# Mutating an antibody Fv against ribosome modulation factor

The target is ribosome modulation factor from Paenarthrobacter, possibly just one domain of it.

Target sequence: MSPTLSNAEILRCQQEGYNAYLEGKQPRACPYKLGTPEGEAMGDAWFRGYAASKTDRAKANKASEQTGSQ

Starting Fv: VH: EVQLVESGGGLVQPGGSLRLSCAASGFTVSNYYIHWVRQAPGKGLEWLGEILARYGMIDYADSVKGRFTISADTSKNTAYLQMNSLRAEDTAVYYCARSESSPEEQGFRYWGQGTLVTVSS VL: DIQMTQSPSSLSASVGDRVTITCRASQDIYSDLAWYQQKPGKAPKLLIYSASSLDSGVPSRFSGSGSGTDFTLTISSLQPEDFATYYCQQYYSSTITFGQGTKVEIK

Predicted complex (target, then binder):
Amino acid sequence: MSPTLSNAEILRCQQEGYNAYLEGKQPRACPYKLGTPEGEAMGDAWFRGYAASKTDRAKANKASEQTGSQ
Amino acid sequence: EVQLVESGGGLVQPGGSLRLSCAASGFTVSNYYIHWVRQAPGKGLEWLGEILARYGMIDYADSVKGRFTISADTSKNTAYLQMNSLRAEDTAVYYCARSESSPEEQGFRYWGQGTLVTVSS
Amino acid sequence: DIQMTQSPSSLSASVGDRVTITCRASQDIYSDLAWYQQKPGKAPKLLIYSASSLDSGVPSRFSGSGSGTDFTLTISSLQPEDFATYYCQQYYSSTITFGQGTKVEIK
Repeated sequence: MSPTLSNAEILRCQQEGYNAYLEGKQPRACPYKLGTPEGEAMGDAWFRGYAASKTDRAKANKASEQTGSQ
Repeated sequence: EVQLVESGGGLVQPGGSLRLSCAASGFTVSNYYIHWVRQAPGKGLEWLGEILARYGMIDYADSVKGRFTISADTSKNTAYLQMNSLRAEDTAVYYCARSESSPEEQGFRYWGQGTLVTVSS
Repeated sequence: DIQMTQSPSSLSASVGDRVTITCRASQDIYSDLAWYQQKPGKAPKLLIYSASSLDSGVPSRFSGSGSGTDFTLTISSLQPEDFATYYCQQYYSSTITFGQGTKVEIK
């Protein structure tokens, strides 16, 4: 069970992860060390943001591909 | 106290399959990157891929993508390398290694002893 | 993939010599470089990470330097236990790559 973080802290970690994907950073760039409750909570949020960014990019690429087909 | 032990190596014919195990002790395998690295006789080190099981992050070297699969079983604290469609050039000592989940202390600090895979008719 | 090229491929040296091994990356890897020592029949041993950070328990005669594409491992005074093969490794890319190795032999 992760410790309780404020909503602001969770959103910050998520945004950081989201931006990391846009900047071309690898998953290994996650700064939060696993093995502590706080590090795991921040890491989980970071990776959620990273995964969401990857999904958003995939949707944008698919939309561009369909337009280019025309 | 941190230990990695590879097993499952042996002699296999070309086109065959083999599964290697990397049993971890002293740490929870899903919280660290586990890497597979091989070394052909008299040759250098070749990274094959990695897994960070907590987040389902898996990557492969191009040379083995499609033939090799990396997985982990957290209940057994063990990572696996499934090798299919084996070729003579896959003959090597296979190592597993651990790195941190974060960039602060990167590098493969812990290695197993290696397990030999020989692909020969 | 990022190619890592080591120089020289092998060298002969005497105990007490200063030894320098170089590693060049095919593109900017910033400081995401590690150095390993390997003796026959053994797994590699981490010496240096982040280009210049000495791993715990590694003798101070080992040092690393460089950033970007050009990196150096230096052994200030070679000891008998330092005869081994040395590898550089980049971990900047999602596809990790090693240099081809440098064998340091007794002269």

The site combines a short helix around R28, a loop running to L34, and a helix carrying E40, D44 and F47. Initially, VH E50 forms a salt bridge with R28, VH R54 pairs with E40 and D44, and CDR-H3 rests against A29 and L34.

Binder residues carry VH or VL, and unlabelled residues are the target's. Numbering is sequential along each chain. All structures and outcomes here are computed, and none has been confirmed by experiment.

## VH L52A + VH S102R + VL Y92W

The original residues make only glancing contact: VH L52 with L34 and F47, VH S102 with R28 and the loop, and VL Y92 with Q26 and R28. The mutant complex is predicted to be looser than the starting one, which remains the running best. No reliable pose emerges, so contacts cannot explain the loss.

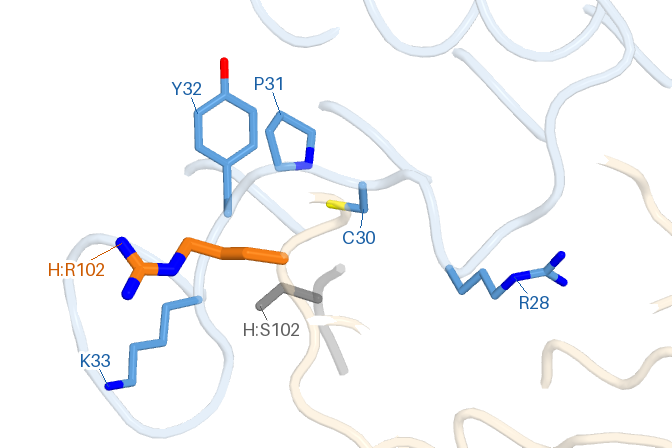
VH S102R near R28 and C30 to K33, with the old side chain gray, the new one orange and target residues blue. The close-ups each come from a single predicted structure, whose polar contacts are dashed; the text counts only contacts that most of the models share.

## VH P103A

VH P103, in CDR-H3, rests on A29. The variant's modelled affinity is far higher, and it becomes the running best. Alanine keeps that contact and adds a backbone-to-backbone hydrogen bond with C30, while VH S102 now engages K33 and the P31 backbone. Proline has no amide hydrogen to donate, so replacing it probably lets the two backbones pair.

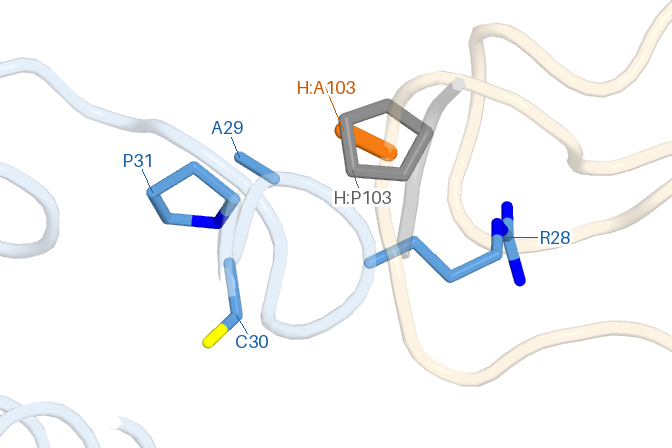
VH P103A beside R28, A29, C30 and P31.

## VH S101T

VH S101 lies against L34 and hydrogen-bonds to the Y32 and L34 backbones. As I read the prediction, this mutation is a non-event for binding, and it is not kept. Threonine makes the same contacts, presumably because it also offers a hydroxyl.

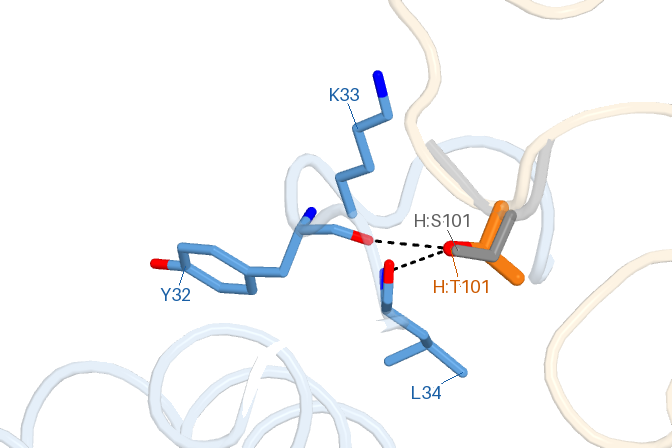
VH S101T beside Y32, K33 and L34.

## VL Y92L + VL S93W + VL T95G

In CDR-L3, VL S93 bonds to R28 through its backbone, while VL Y92 and VL T95 only brush that arginine. Predicted affinity falls below that of the running best. VL W93 reaches K25, Q26 and A29, and VL L92 bonds to R28, but VH S101 loses its Y32 bond and VH E105 its K33 salt bridge. The new VL contacts may come at CDR-H3's expense.

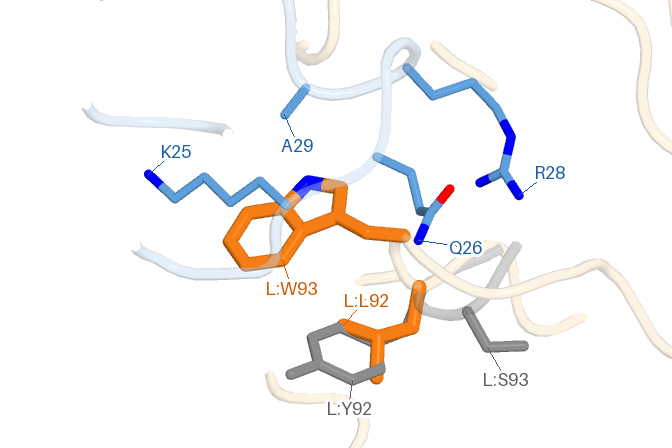
VL S93W + VL Y92L near K25, Q26, R28 and A29, with the old binder overlaid on the new pose.

## VH N31L + VH E104D + VL Y91M

VH N31 touches L34 and hydrogen-bonds to E40, VH E104 has no stable partner, and VL Y91 grazes R28. Per the model, this set probably boosts affinity, and all three mutations carry forward. VH L31 keeps only L34, and VH D104 skims P31. The VL M91 backbone now bonds to R28, and VH Q106 bonds to the R28 backbone. A better grip on that arginine could explain the gain, though no mutation is isolated.

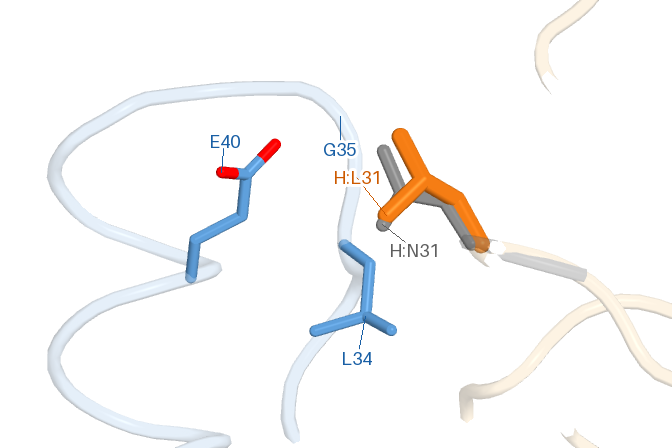
VH N31L beside L34, G35 and E40.

## VH L52Y + VH R54T + VL S94L

VH L52 sits on F47, VH R54 pairs with E40 and D44, and VL S94 contacts Q26 and R28. Once these mutations are made, the predicted interaction is badly undermined, and the running best stands. There is no trustworthy pose, but removing a positive charge beside two acids and crowding F47 are plausible costs.

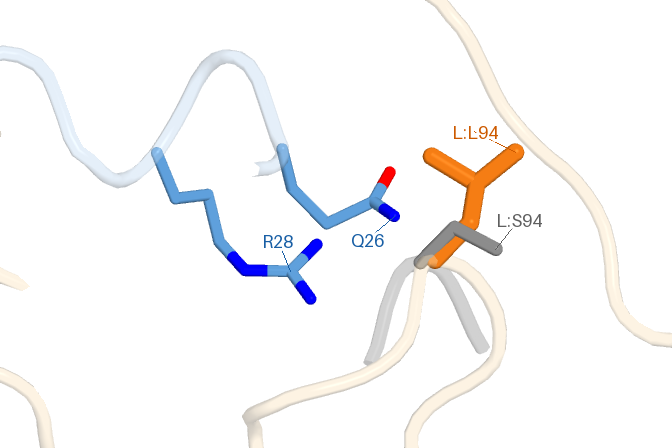
VL S94L beside Q26 and R28.

## VH Y33F

VH Y33, in CDR-H1, lies against R28 and hydrogen-bonds to its backbone. The modelled complex is likely no different in strength from the running best, so tyrosine stays. Phenylalanine gives up the bond but touches P27 as well as R28, which suggests the hydroxyl is dispensable.

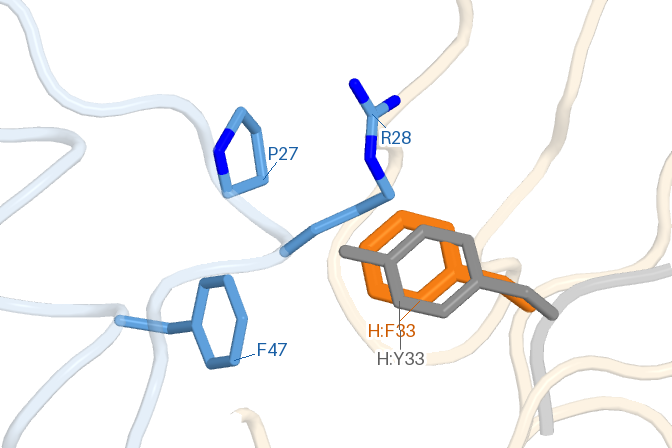
VH Y33F among P27, R28 and F47.

## VH Y33E + VH A103Q + VL T95W

VH Y33 holds R28, VH A103 meets A29 and C30, and VL T95 scarcely reaches R28. This variant's computed affinity is far lower, and it is dropped. With no dependable pose, I can only suspect the lost aromatic ring or the added bulk at the other two positions.

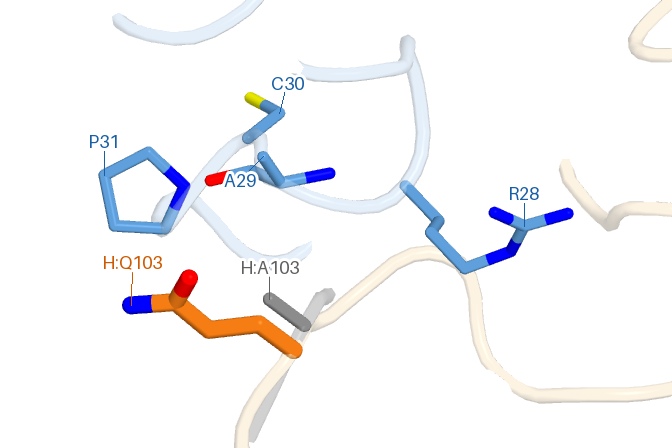
VH A103Q beside R28, A29, C30 and P31.

## VH Y33F + VH M57I + VH S102A

VH Y33 contacts R28, VH M57 covers P27 and F47, and VH S102 touches K33 and bonds to the P31 backbone. I read the prediction as a gain for binding, and this design becomes the running best.

VH F33 spans P27, R28 and F47, while VH I57 keeps P27 and VH A102 keeps K33. VH D59 gains a salt bridge to K54, VH Y55 reaches R48, and VH S101 reaches F47. Several polar contacts go, including the bridge from VH R54 to D44, so better nonpolar packing may be compensating. VH Y33F alone is neutral, so the gain appears to need at least one of its companions.

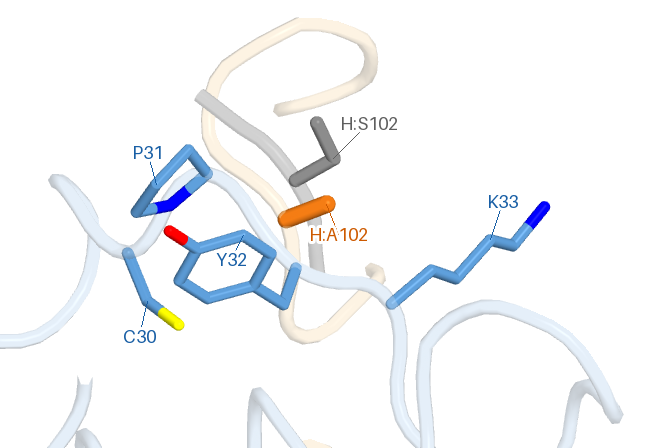
VH S102A beside C30, P31, Y32 and K33.

## VH R54M + VL M91F + VL S94A

VH R54 pairs with E40, the VL M91 backbone bonds to Q26 and R28, and VL S94 grazes both. Expected affinity stands below that of the running best. VH M54 finds no lasting partner and VL F91 loses the backbone bonds, although VL A94 gains one to R28. Either loss could be responsible.

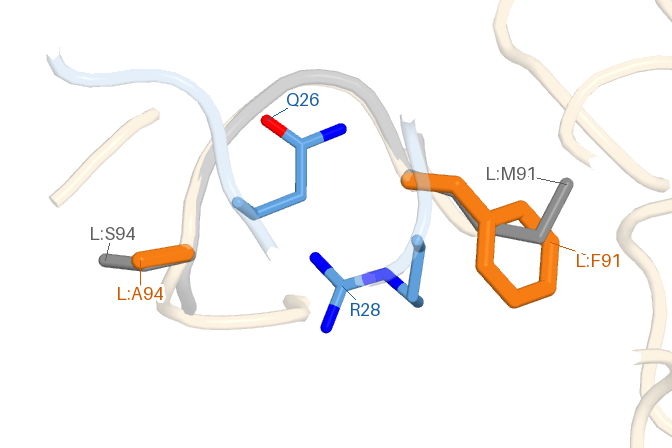
VL S94A + VL M91F beside Q26 and R28.

## VH A102L + VH A103Q + VH E105W

VH A102 touches K33, VH A103 fits against A29 and C30, and VH E105 forms a salt bridge with K33. Per the model, this set probably lowers affinity sharply, and it is discarded. The pose shifts: VH L102 and VH Q103 move onto L34, and the C30 bond and K33 bridge disappear. The larger side chains probably cannot fit where CDR-H3 hugs the target loop.

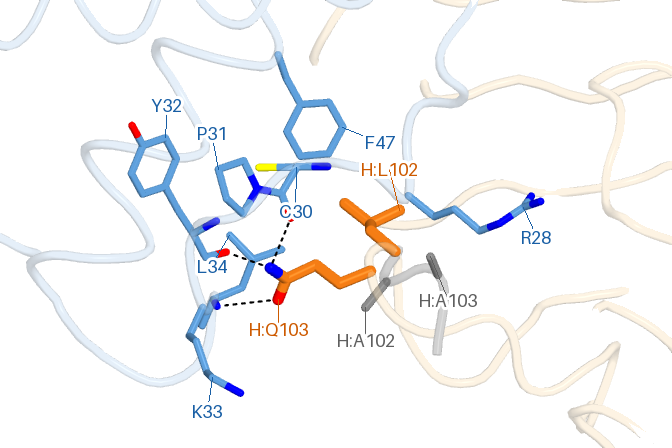
VH A103Q + VH A102L near C30 to L34 and F47, with the old binder overlaid on the new pose.

## VL I29V

VL I29, in CDR-L1, makes no consistent target contact. After the mutation, the predicted interaction is preserved, and the running best is unchanged. Valine also stays clear of the target, which likely explains the result.

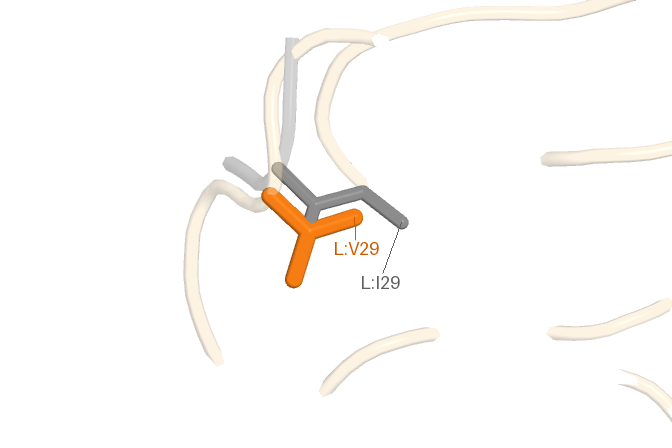
VL I29V, with no target residue near enough to draw.

## VH I57M + VH A103G + VL S53N

VH I57 touches P27, VH A103 meets A29 and C30, and VL S53 has no regular partner. The modelled complex is likely looser than with the running best. VH G103 keeps the C30 bond but loses A29. VH M57 adds F47 and Y50, yet VH F33 leaves F47 and the K54 salt bridge breaks. The missing methyl group, the longer methionine or both may be at fault.

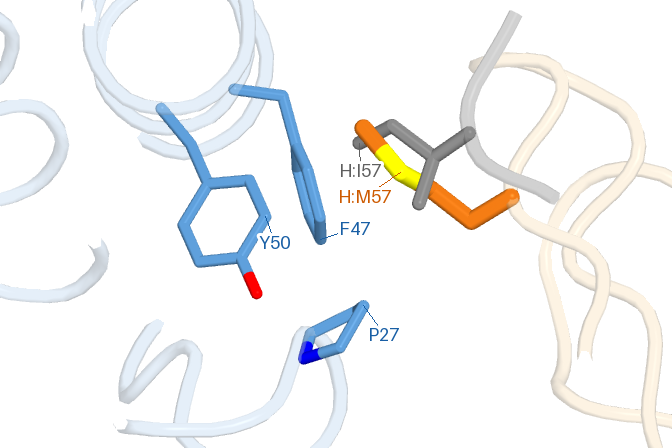
VH I57M among P27, F47 and Y50.

## VH Y55K + VH I57T + VH E100R

VH Y55 hydrogen-bonds to D44 and lies along F47 and R48, VH I57 touches P27, and VH E100 touches K33. The variant's predicted affinity is far lower, so it is set aside. VH K55 bridges to E40 and D44 and VH T57 keeps P27, but VH R100 puts a positive charge beside K33. That repulsion and the lost ring may outweigh the new salt bridges.

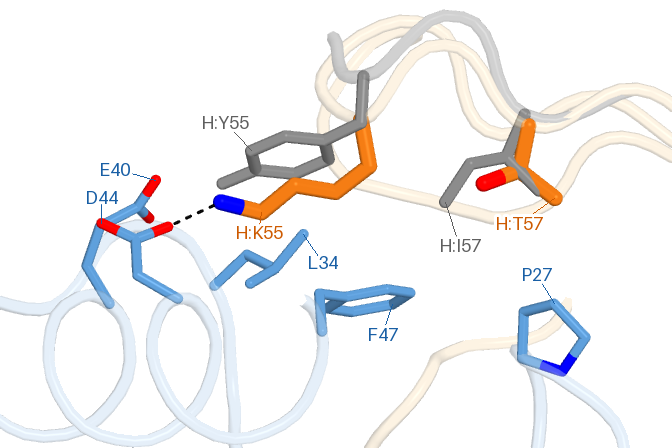
VH Y55K + VH I57T near P27, E40, D44 and F47, with the old binder overlaid on the new pose.

## VH F33V + VH E50Q + VH Q106W

All three original residues hold R28: VH F33 by packing, VH E50 by a salt bridge, and VH Q106 by a bond to its backbone. To my eye, the prediction is a large loss for binding, and the running best stays. No credible pose results, though stripping R28 of several partners at once is a likely cause.

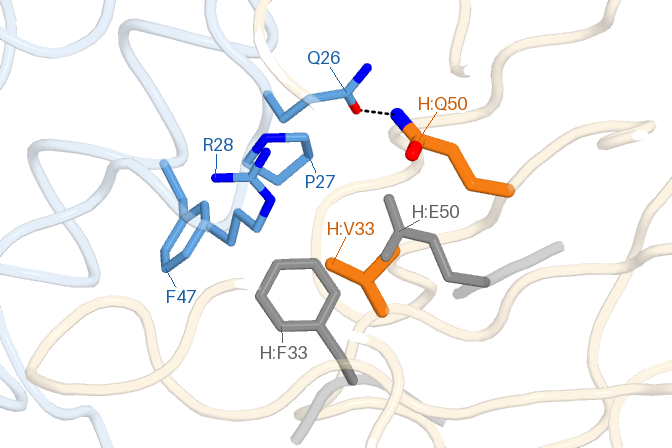
VH F33V + VH E50Q near Q26, P27, R28 and F47.

## VL D55Q

VL D55, in CDR-L2, has no persistent contact with the target. Computed affinity stands level with that of the running best, which is retained. Glutamine finds no partner either, so this charge seems unimportant to the interface.

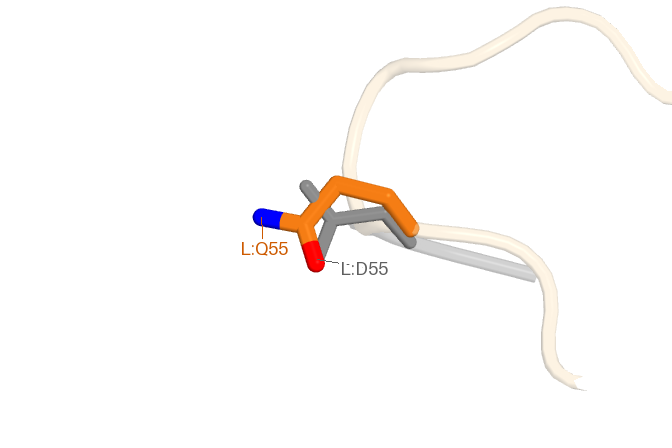
VL D55Q, with no target residue within drawing range.

## VH F33I + VH H35M + VH E50D

VH F33 covers P27, R28 and F47, VH H35 brushes R28, and VH E50 pairs with it. The model suggests that this set greatly lowers affinity, and it is not kept. VH I33 misses F47, VH M35 and VH D50 lose touch with the target, and VH S101 leaves L34 and F47. Aspartate keeps the charge but is probably too short to reach R28, though its share of the loss is unknown.

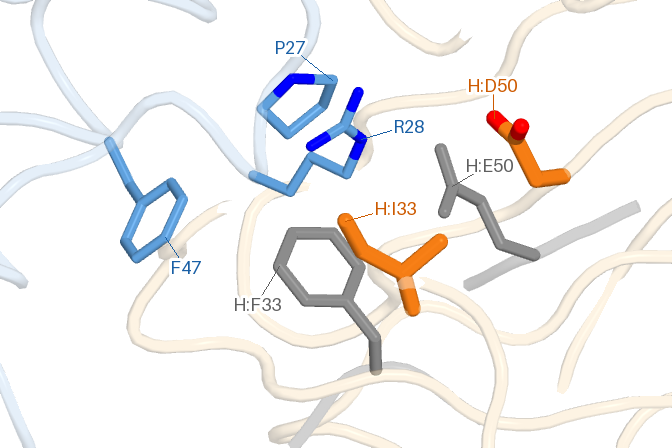
VH F33I + VH E50D among P27, R28 and F47.

## VH F33Y + VH A102S + VL M91Y

These mutations restore starting residues where VH F33 spans P27, R28 and F47, VH A102 touches K33, and VL M91 bonds to Q26 and R28. Once they are made, the modelled interaction is weakened. VH Y33 and VL Y91 keep only R28, VH S102 still touches K33, and the K54 salt bridge is lost. The returning hydroxyls may disfavor the closer packing, but their effects cannot be separated.

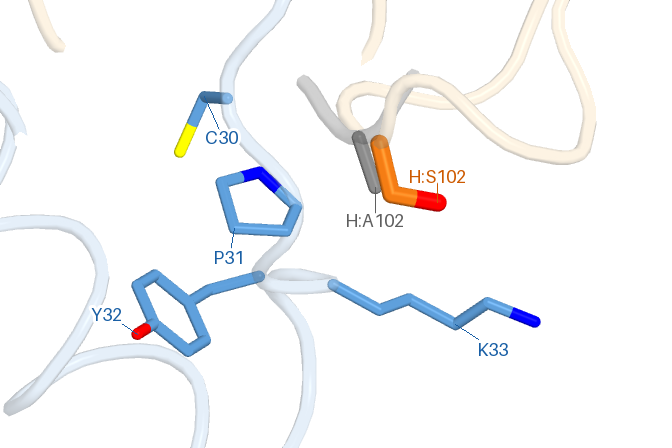
VH A102S beside C30, P31, Y32 and K33.

## The final design and what the target wants

The overall best is VH N31L + VH Y33F + VH M57I + VH S102A + VH P103A + VH E104D + VL Y91M. It is predicted to bind far better than the start, with a confidently modelled interface.

Final Fv: VH: EVQLVESGGGLVQPGGSLRLSCAASGFTVSLYFIHWVRQAPGKGLEWLGEILARYGIIDYADSVKGRFTISADTSKNTAYLQMNSLRAEDTAVYYCARSESAADEQGFRYWGQGTLVTVSS VL: DIQMTQSPSSLSASVGDRVTITCRASQDIYSDLAWYQQKPGKAPKLLIYSASSLDSGVPSRFSGSGSGTDFTLTISSLQPEDFATYYCQQMYSSTITFGQGTKVEIK

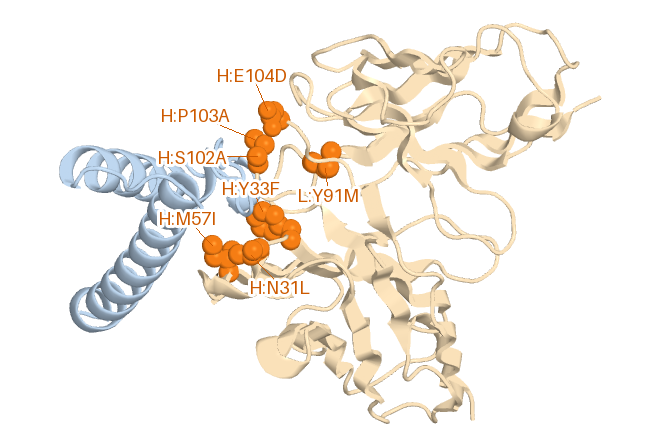
The final complex, with the target pale blue, the binder pale orange and side chains that differ from the start as orange spheres.

The predictions favor surrounding R28 with a glutamate at VH 50, an aromatic ring at VH 33, a glutamine at VH 106 and the CDR-L3 backbone. Along the target loop they favor small CDR-H3 residues: a hydroxyl at VH 101 and alanines at VH 102 and VH 103. The last has the clearest support, pairing with the C30 backbone while its methyl meets A29.

They also favor hydrophobic cover from VH L31 on L34, VH I57 on P27, and VH L52 and VH Y55 on F47. Around these sit complementary charges: VH R54 with E40, VH D59 with K54, and VH E105 with K33.

They argue against proline at VH 103, bulk in CDR-H3, positive charge beside K33, and shortening or neutralizing the partners of R28. Apart from the proline, those warnings rest on combined mutations, so treat each as an inference.